# Side-chain replacements in a minibinder against a bacterial PIN domain nuclease

The target was a bacterial PIN domain nuclease, possibly one domain of a larger protein. Its site was a mostly helical surface of aliphatic and aromatic side chains, interspersed with polar and charged ones.

Target sequence: MNFMNDNWFIDTNILIYAYDKEAGSKHQIAKEIITQCWEQRIGVISVQVLCEFFVRVTRVSSIIIDVEEAESIVHNLIMNWRVIYPDSILVMEAIQGWRKHQFSFWDAFIWASAKKARTQRLYSEDFQHKQIVEGVQFVNPFIAGNEGIICG

The binder had 86 residues and laid two helices against this site.

Starting sequence: MSNEAKRILLRLFKAFYRAFREIARQLARVARETSDSEDRKDLREVLQEIKQFIRMIREEIRELKRELGDDDDDDDDDDEEEEDED

Predicted complex (target, then binder):
């Protein structure tokens, strides 16, 4: 039996937009998603997401937030959210997803992490919206013509 | 951020570093065992991305140690010389 929780796995770009005040409507939508994850304690991320987030938002050529703020954000996520750590089983699952579902390997790794976490939803702009692959539904919150209210 | 929060983050980044080092070893082994040349090339490209990621994590660990000062800078494992790839 497949035990899928109603937790939300958050991809790196969603997390970045939530702190990028220059991202316009994507910022507002991502901020709402992250806020709901905090309020309902349903957010799930991986070590890869945290590391990519830190590097991307503090890159000097396109700085979004300073290093001290980024460290605080990562620390708070680690202390309060569910964090998925990589292991050899996860890597082998990602390889299977890469071969079977024709994801890029990094997309397969994100998908495999969401599957390991048993999350129902993976929020990302890099997958086909509403597609379900092995129990993981991809949600691109930026596509719809609506105001982007995902959970109300 | 307080020094206690930075120490927690440092400990977690060290754990990230070790985890990704192990994944790099596993991926390198899988790449060597993969017979299809395009698959092997793709796996090696991912391995290079993971190695860059590992290097980035090492840089962050060094920076956190510097920010914490001199009173606790000797509990790392980056002095282990792993073999180069073949």

All structures were computed, and each effect came from comparing predicted interfaces rather than from measurement. Every design was judged against the parent sequence, meaning the best one so far.

## I8E + I54V

Binder I8, in the first helix, lay against target H75, while I54, in the second, had no stable target contact. I8E + I54V probably improved predicted binding, and the design became the parent sequence.

E8 only grazed target H75 and I78, and V54 still had no stable partner. Glutamate may have suited a partly exposed position, but the contacts did not explain the gain.

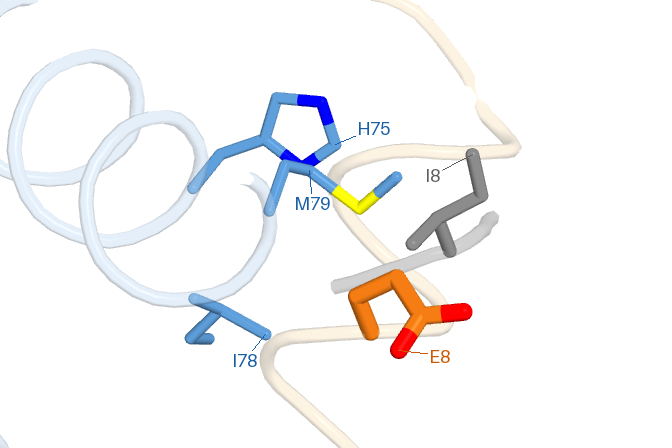
I8E, with the old side chain in gray, the new one in orange, and target H75, I78 and M79 in blue. Throughout, dashed lines are the polar contacts of just the one model drawn; the discussion ignores those that don't recur across predictions.

## E8W + E49D

Binder E8 brushed target H75 and I78, and E49, in the second helix, rested on target W106 and hydrogen-bonded to it. With E8W + E49D, predicted binding got far worse, and the parent sequence was kept.

No reliable pose emerged. The shorter aspartate may have missed W106, or tryptophan may have crowded position 8.

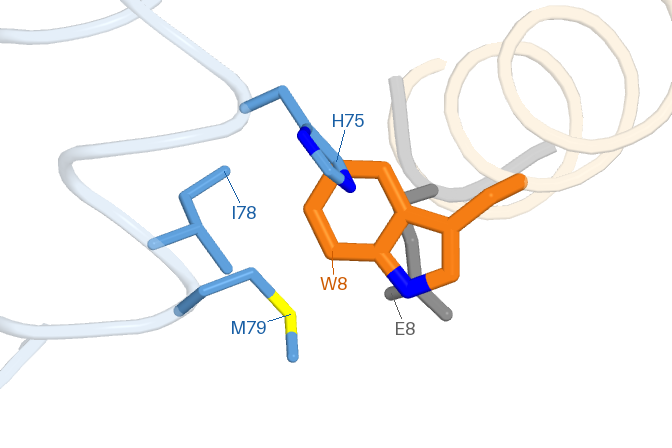
E8W beside target H75, I78 and M79.

## M1E + L27N

The binder's terminal M1 lightly touched target S72, and L27, in the first helix, sat against target I95 and F105. Predicted affinity after M1E + L27N stood far below that of the parent sequence, and both were dropped.

The binder could not be placed with confidence. A polar asparagine facing a hydrophobic patch was a plausible cause, although M1E may have contributed.

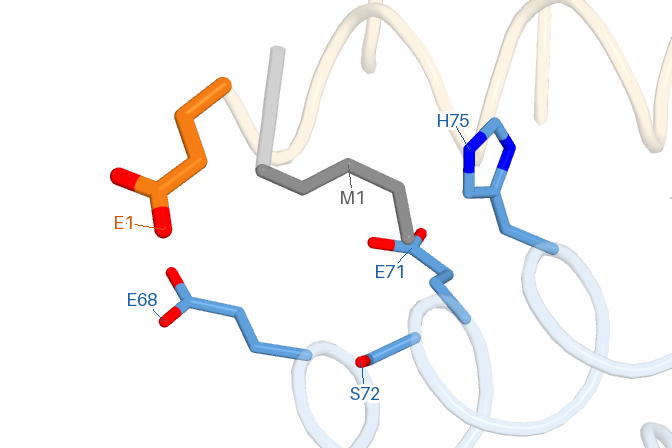
M1E beside target E68, E71, S72 and H75.

## A15K

Binder A15, in the first helix, rested on Y85 in a target loop. A15K probably impaired predicted binding and was not kept.

K15 only skimmed Y85. Binder A19, I50 and I57 lost contact with target P86, W106 and C51, respectively, although new contacts included a salt bridge from binder D42 to target R99. The long lysine may have shifted the helices where alanine had allowed a close fit.

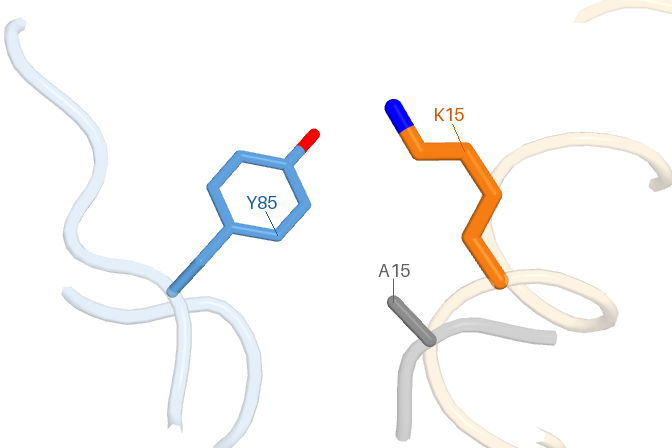
A15K beside target Y85.

## I23V + M56N

Binder I23, in the first helix, touched target V91 and F109, and M56, in the second, touched target V55. When it came to I23V + M56N, modelled binding got worse, so the parent sequence stayed.

V23 kept V91 but lost F109, and N56 still met V55. Both replacements removed nonpolar surface, which may have loosened the packing.

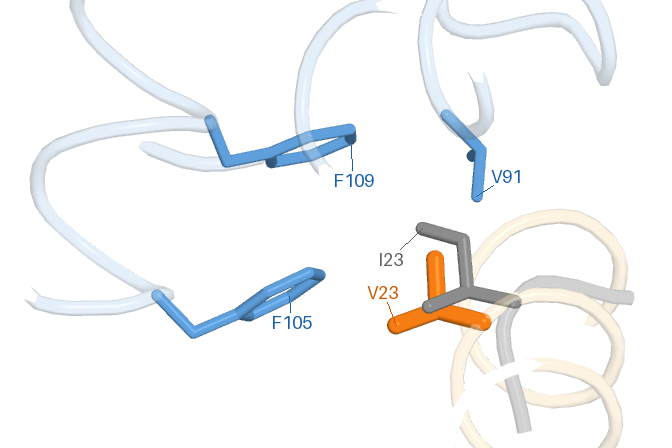
I23V beside target V91, F105 and F109.

## E49R + E60D

In the binder's second helix, E49 hydrogen-bonded to target W106, while E60 touched target F54 and formed a salt bridge with target R59. Computed affinity after E49R + E60D fell far below that of the parent sequence, which was retained.

There was no dependable pose. Arginine cannot accept a hydrogen bond from tryptophan as glutamate can, and aspartate has less reach, so either replacement could have been responsible.

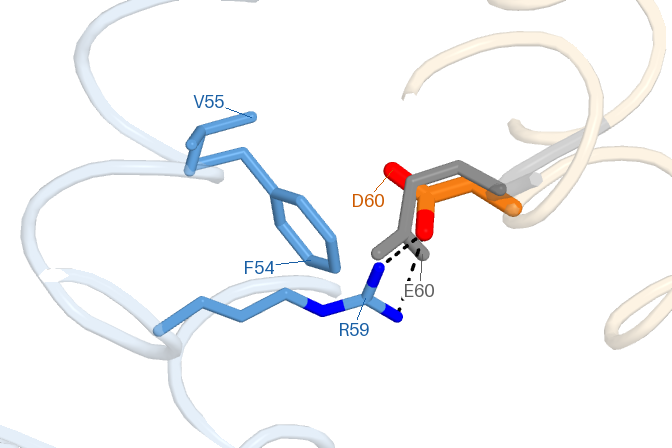
E60D beside target F54, V55 and R59.

## L12I + E60K

Binder L12, in the first helix, nestled among target V47, L50, C51 and I78, and E60 paired with target R59. L12I + E60K probably weakened predicted binding and was set aside.

I12 reached only I78. K60 touched target F54 and hydrogen-bonded to target T58, but the salt bridge was gone. Isoleucine's branching near the backbone and the reversed charge were both plausible costs.

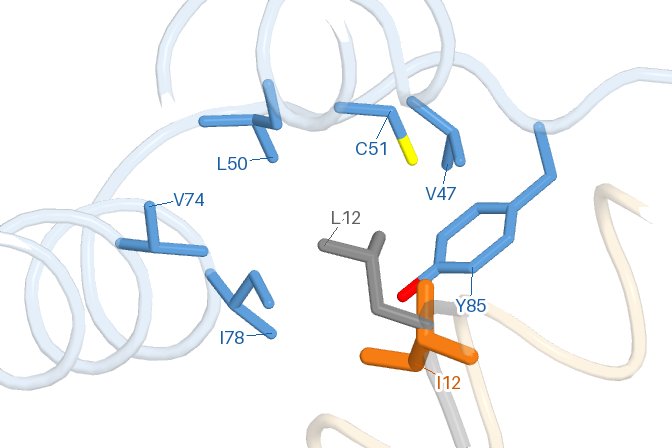
L12I among target V47, L50, C51, V74, I78 and Y85.

## A5K

Binder A5, early in the first helix, lay against target H75. With A5K, predicted binding got worse, and alanine stayed.

K5 made only glancing contact with H75. The flexible lysine apparently gave up a close fit without finding another partner.

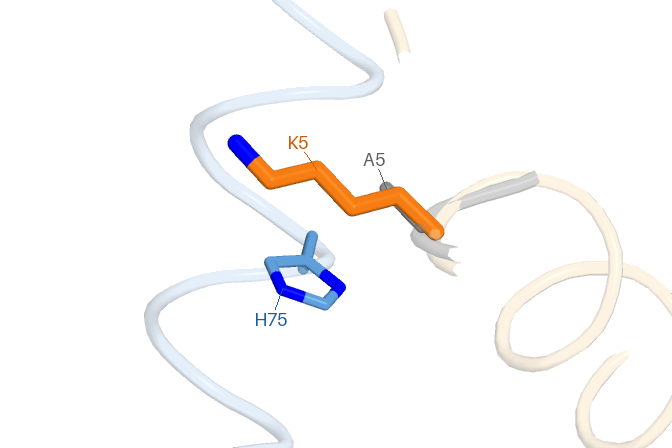
A5K beside target H75.

## E49L + M56Q

Binder E49 hydrogen-bonded to target W106, and M56 leaned on target V55. Expected affinity after E49L + M56Q stood far below that of the parent sequence, and neither was adopted.

The pose was again uncertain, as in every design that replaced E49. This suggested that its hydrogen bond mattered, although E49 was never replaced alone.

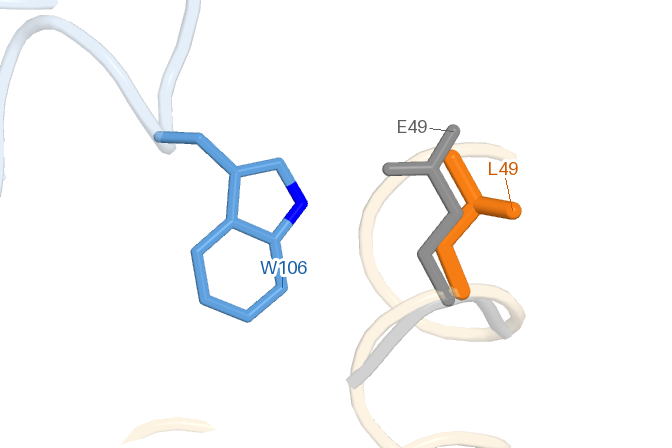
E49L beside target W106, with the variant laid onto the earlier design's pose.

## A5H + F16L

In the binder's first helix, A5 touched target H75, and F16 touched target V47, Q48 and C51. A5H + F16L probably strengthened predicted binding, and both were carried forward.

H5 spanned target E71, S72 and H75, while L16 kept phenylalanine's partners. Binder K6 gained a salt bridge to target E71, E8 a hydrogen bond to target H75, and F13 a contact with target V55, while I57 lost target C51. Histidine's broader contact or leucine's smaller bulk may have seated the helix better.

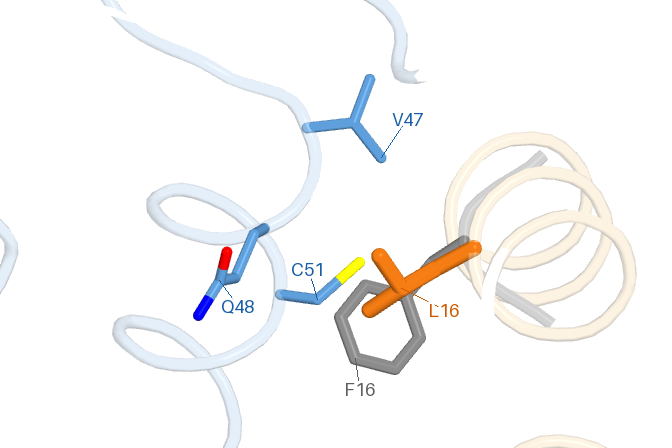
F16L beside target V47, Q48 and C51.

## E60H

Binder E60 now lay against target V55 and R59, forming a salt bridge with the latter. When it came to E60H, modelled binding got far worse, and glutamate was retained.

H60 touched only target F54. This lone replacement gave the clearest sign that position 60 mattered, likely through its charge pairing with R59.

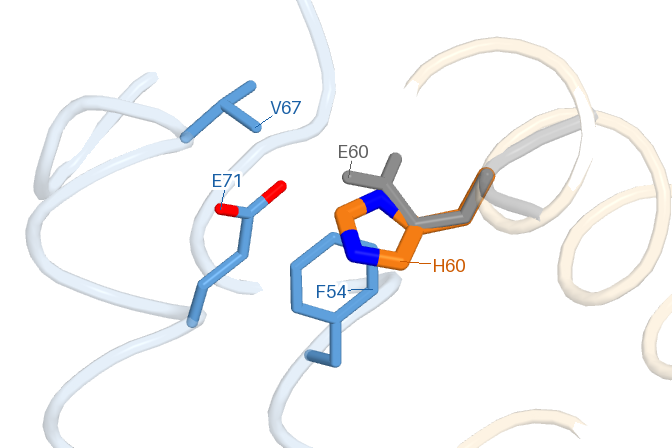
E60H with target F54, V67 and E71, the old binder laid onto the new pose.

## L27H + E60Q

Binder L27 touched target I95, and E60 paired with target R59. Predicted affinity after L27H + E60Q stood below that of the parent sequence, which remained in place.

H27 reached target I95 and W98. Q60 kept target V55 but lost R59, and binder E49 lost its hydrogen bond to target W106. The missing negative charge was a likely cause, though histidine's share was unresolved.

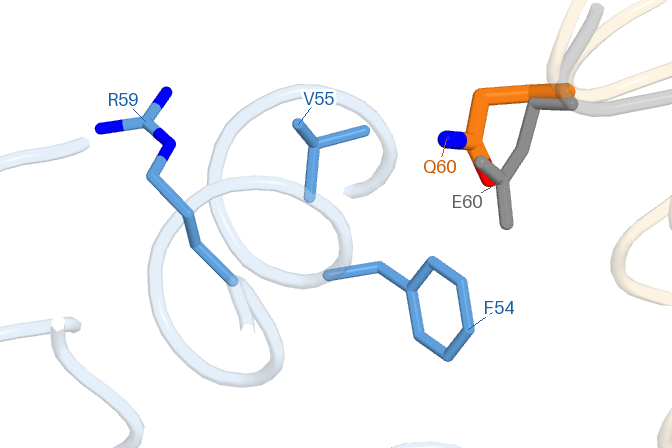
E60Q beside target F54, V55 and R59.

## L27F

Binder L27 had target I95 as its only partner. L27F probably improved predicted binding and entered the parent sequence.

F27 lay against target I95, W98 and F105. Its larger nonpolar ring presumably filled this aromatic patch better than leucine, without the polarity of asparagine or histidine.

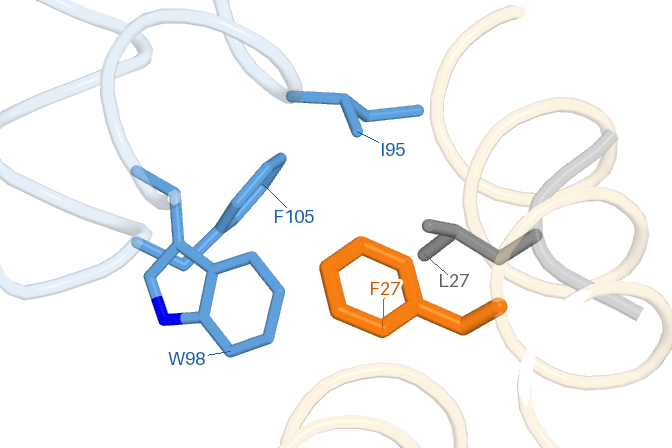
L27F beside target I95, W98 and F105.

## F20M + V46T

Binder F20, in the first helix, touched target W106 and F109, and V46, in the second, touched target W98 and F105. With F20M + V46T, computed binding got better, and both were carried forward.

M20 kept the same partners, and T46 kept only F105. Binder L16, I50 and M56 gained contacts with target F109, W106 and V55, respectively. Flexible methionine may have let the helices settle closer, but neither replacement was tested alone.

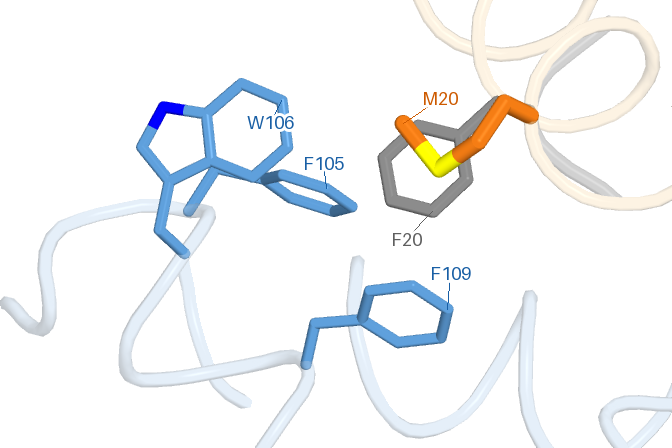
F20M beside target F105, W106 and F109.

## I23A + Q52A

Binder I23 met target V91, F105 and F109, while Q52, in the second helix, had no lasting target contact. Predicted affinity after I23A + Q52A stood about level with that of the parent sequence, which was kept.

A23 touched only F105. Binder M20 gained target F105, and L16 lost target F109. Methionine may have partly compensated, and the tolerance of alanine cautioned against blaming I23V for the earlier decline.

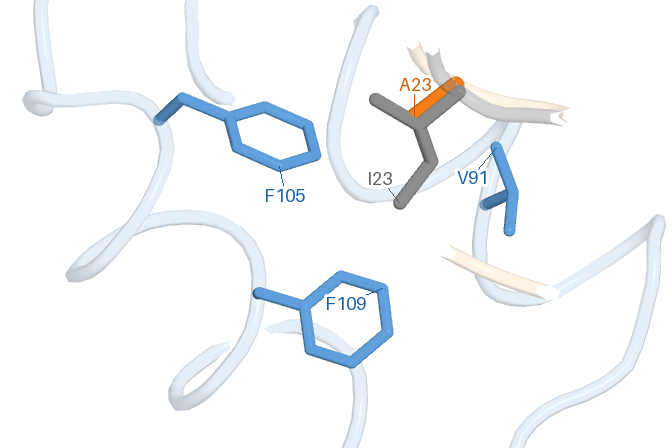
I23A beside target V91, F105 and F109.

## E8I + L9K

Binder E8 hydrogen-bonded to target H75, and neighboring L9 sat against target F54, E71 and V74. E8I + L9K probably impaired predicted binding severely and was discarded.

I8 touched target I78 instead, and K9 lost V74 while forming a salt bridge with E71. Binder H5 gained a hydrogen bond to target H75, but binder K6 and E60 lost their salt bridges. Lysine may have competed with K6 while disturbing a hydrophobic contact, and losing E8 may have added to the cost.

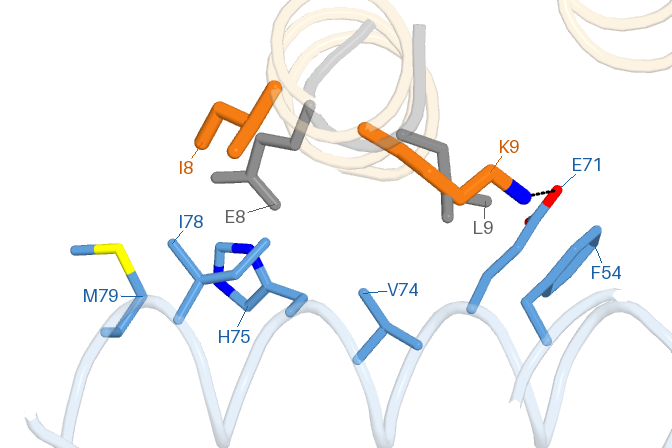
L9K and E8I beside target F54, E71, V74, H75, I78 and M79.

## The resulting design and the target's preferences

The best design carried A5H + I8E + F16L + F20M + L27F + V46T + I54V. Its predicted binding was far better than that of the starting sequence, and its interface was modelled with confidence.

Final sequence: MSNEHKRELLRLFKALYRAMREIARQFARVARETSDSEDRKDLRETLQEIKQFVRMIREEIRELKRELGDDDDDDDDDDEEEEDED

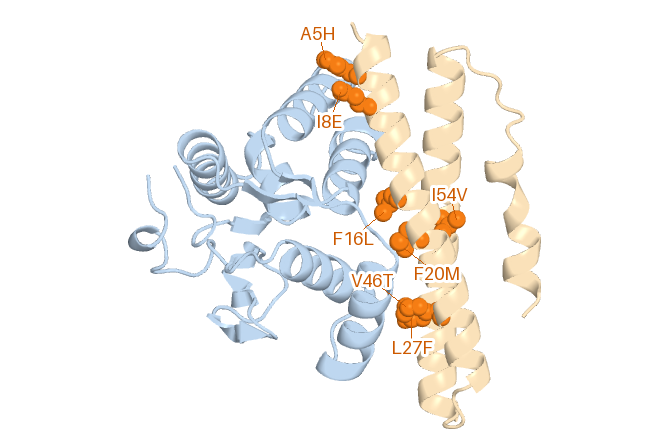
The final complex, with the target in pale blue, the binder in pale orange, and side chains that differ from the start as orange spheres.

The predictions favored a nonpolar face on the binder's first helix. L9, L12, F13 and L16 covered the region around target C51, F54 and I78, small A15 fitted against target Y85, M20 met target W106 and F109, and aromatic F27 joined target I95, W98 and F105. From the second helix, L43, T46, I50 and F53 added contacts with the target's aromatic cluster. Binder position 23 appeared tolerant of a small side chain.

Among polar contacts, the predictions favored glutamate at binder position 60, facing target R59. Evidence from paired replacements also supported E49 facing target W106, and H5 and E8 around target H75. The predictions argued against lysine at binder positions 5 and 15 and against replacing E60, and less directly against replacing E49 or using lysine at 9, isoleucine at 12 or polar side chains at 27.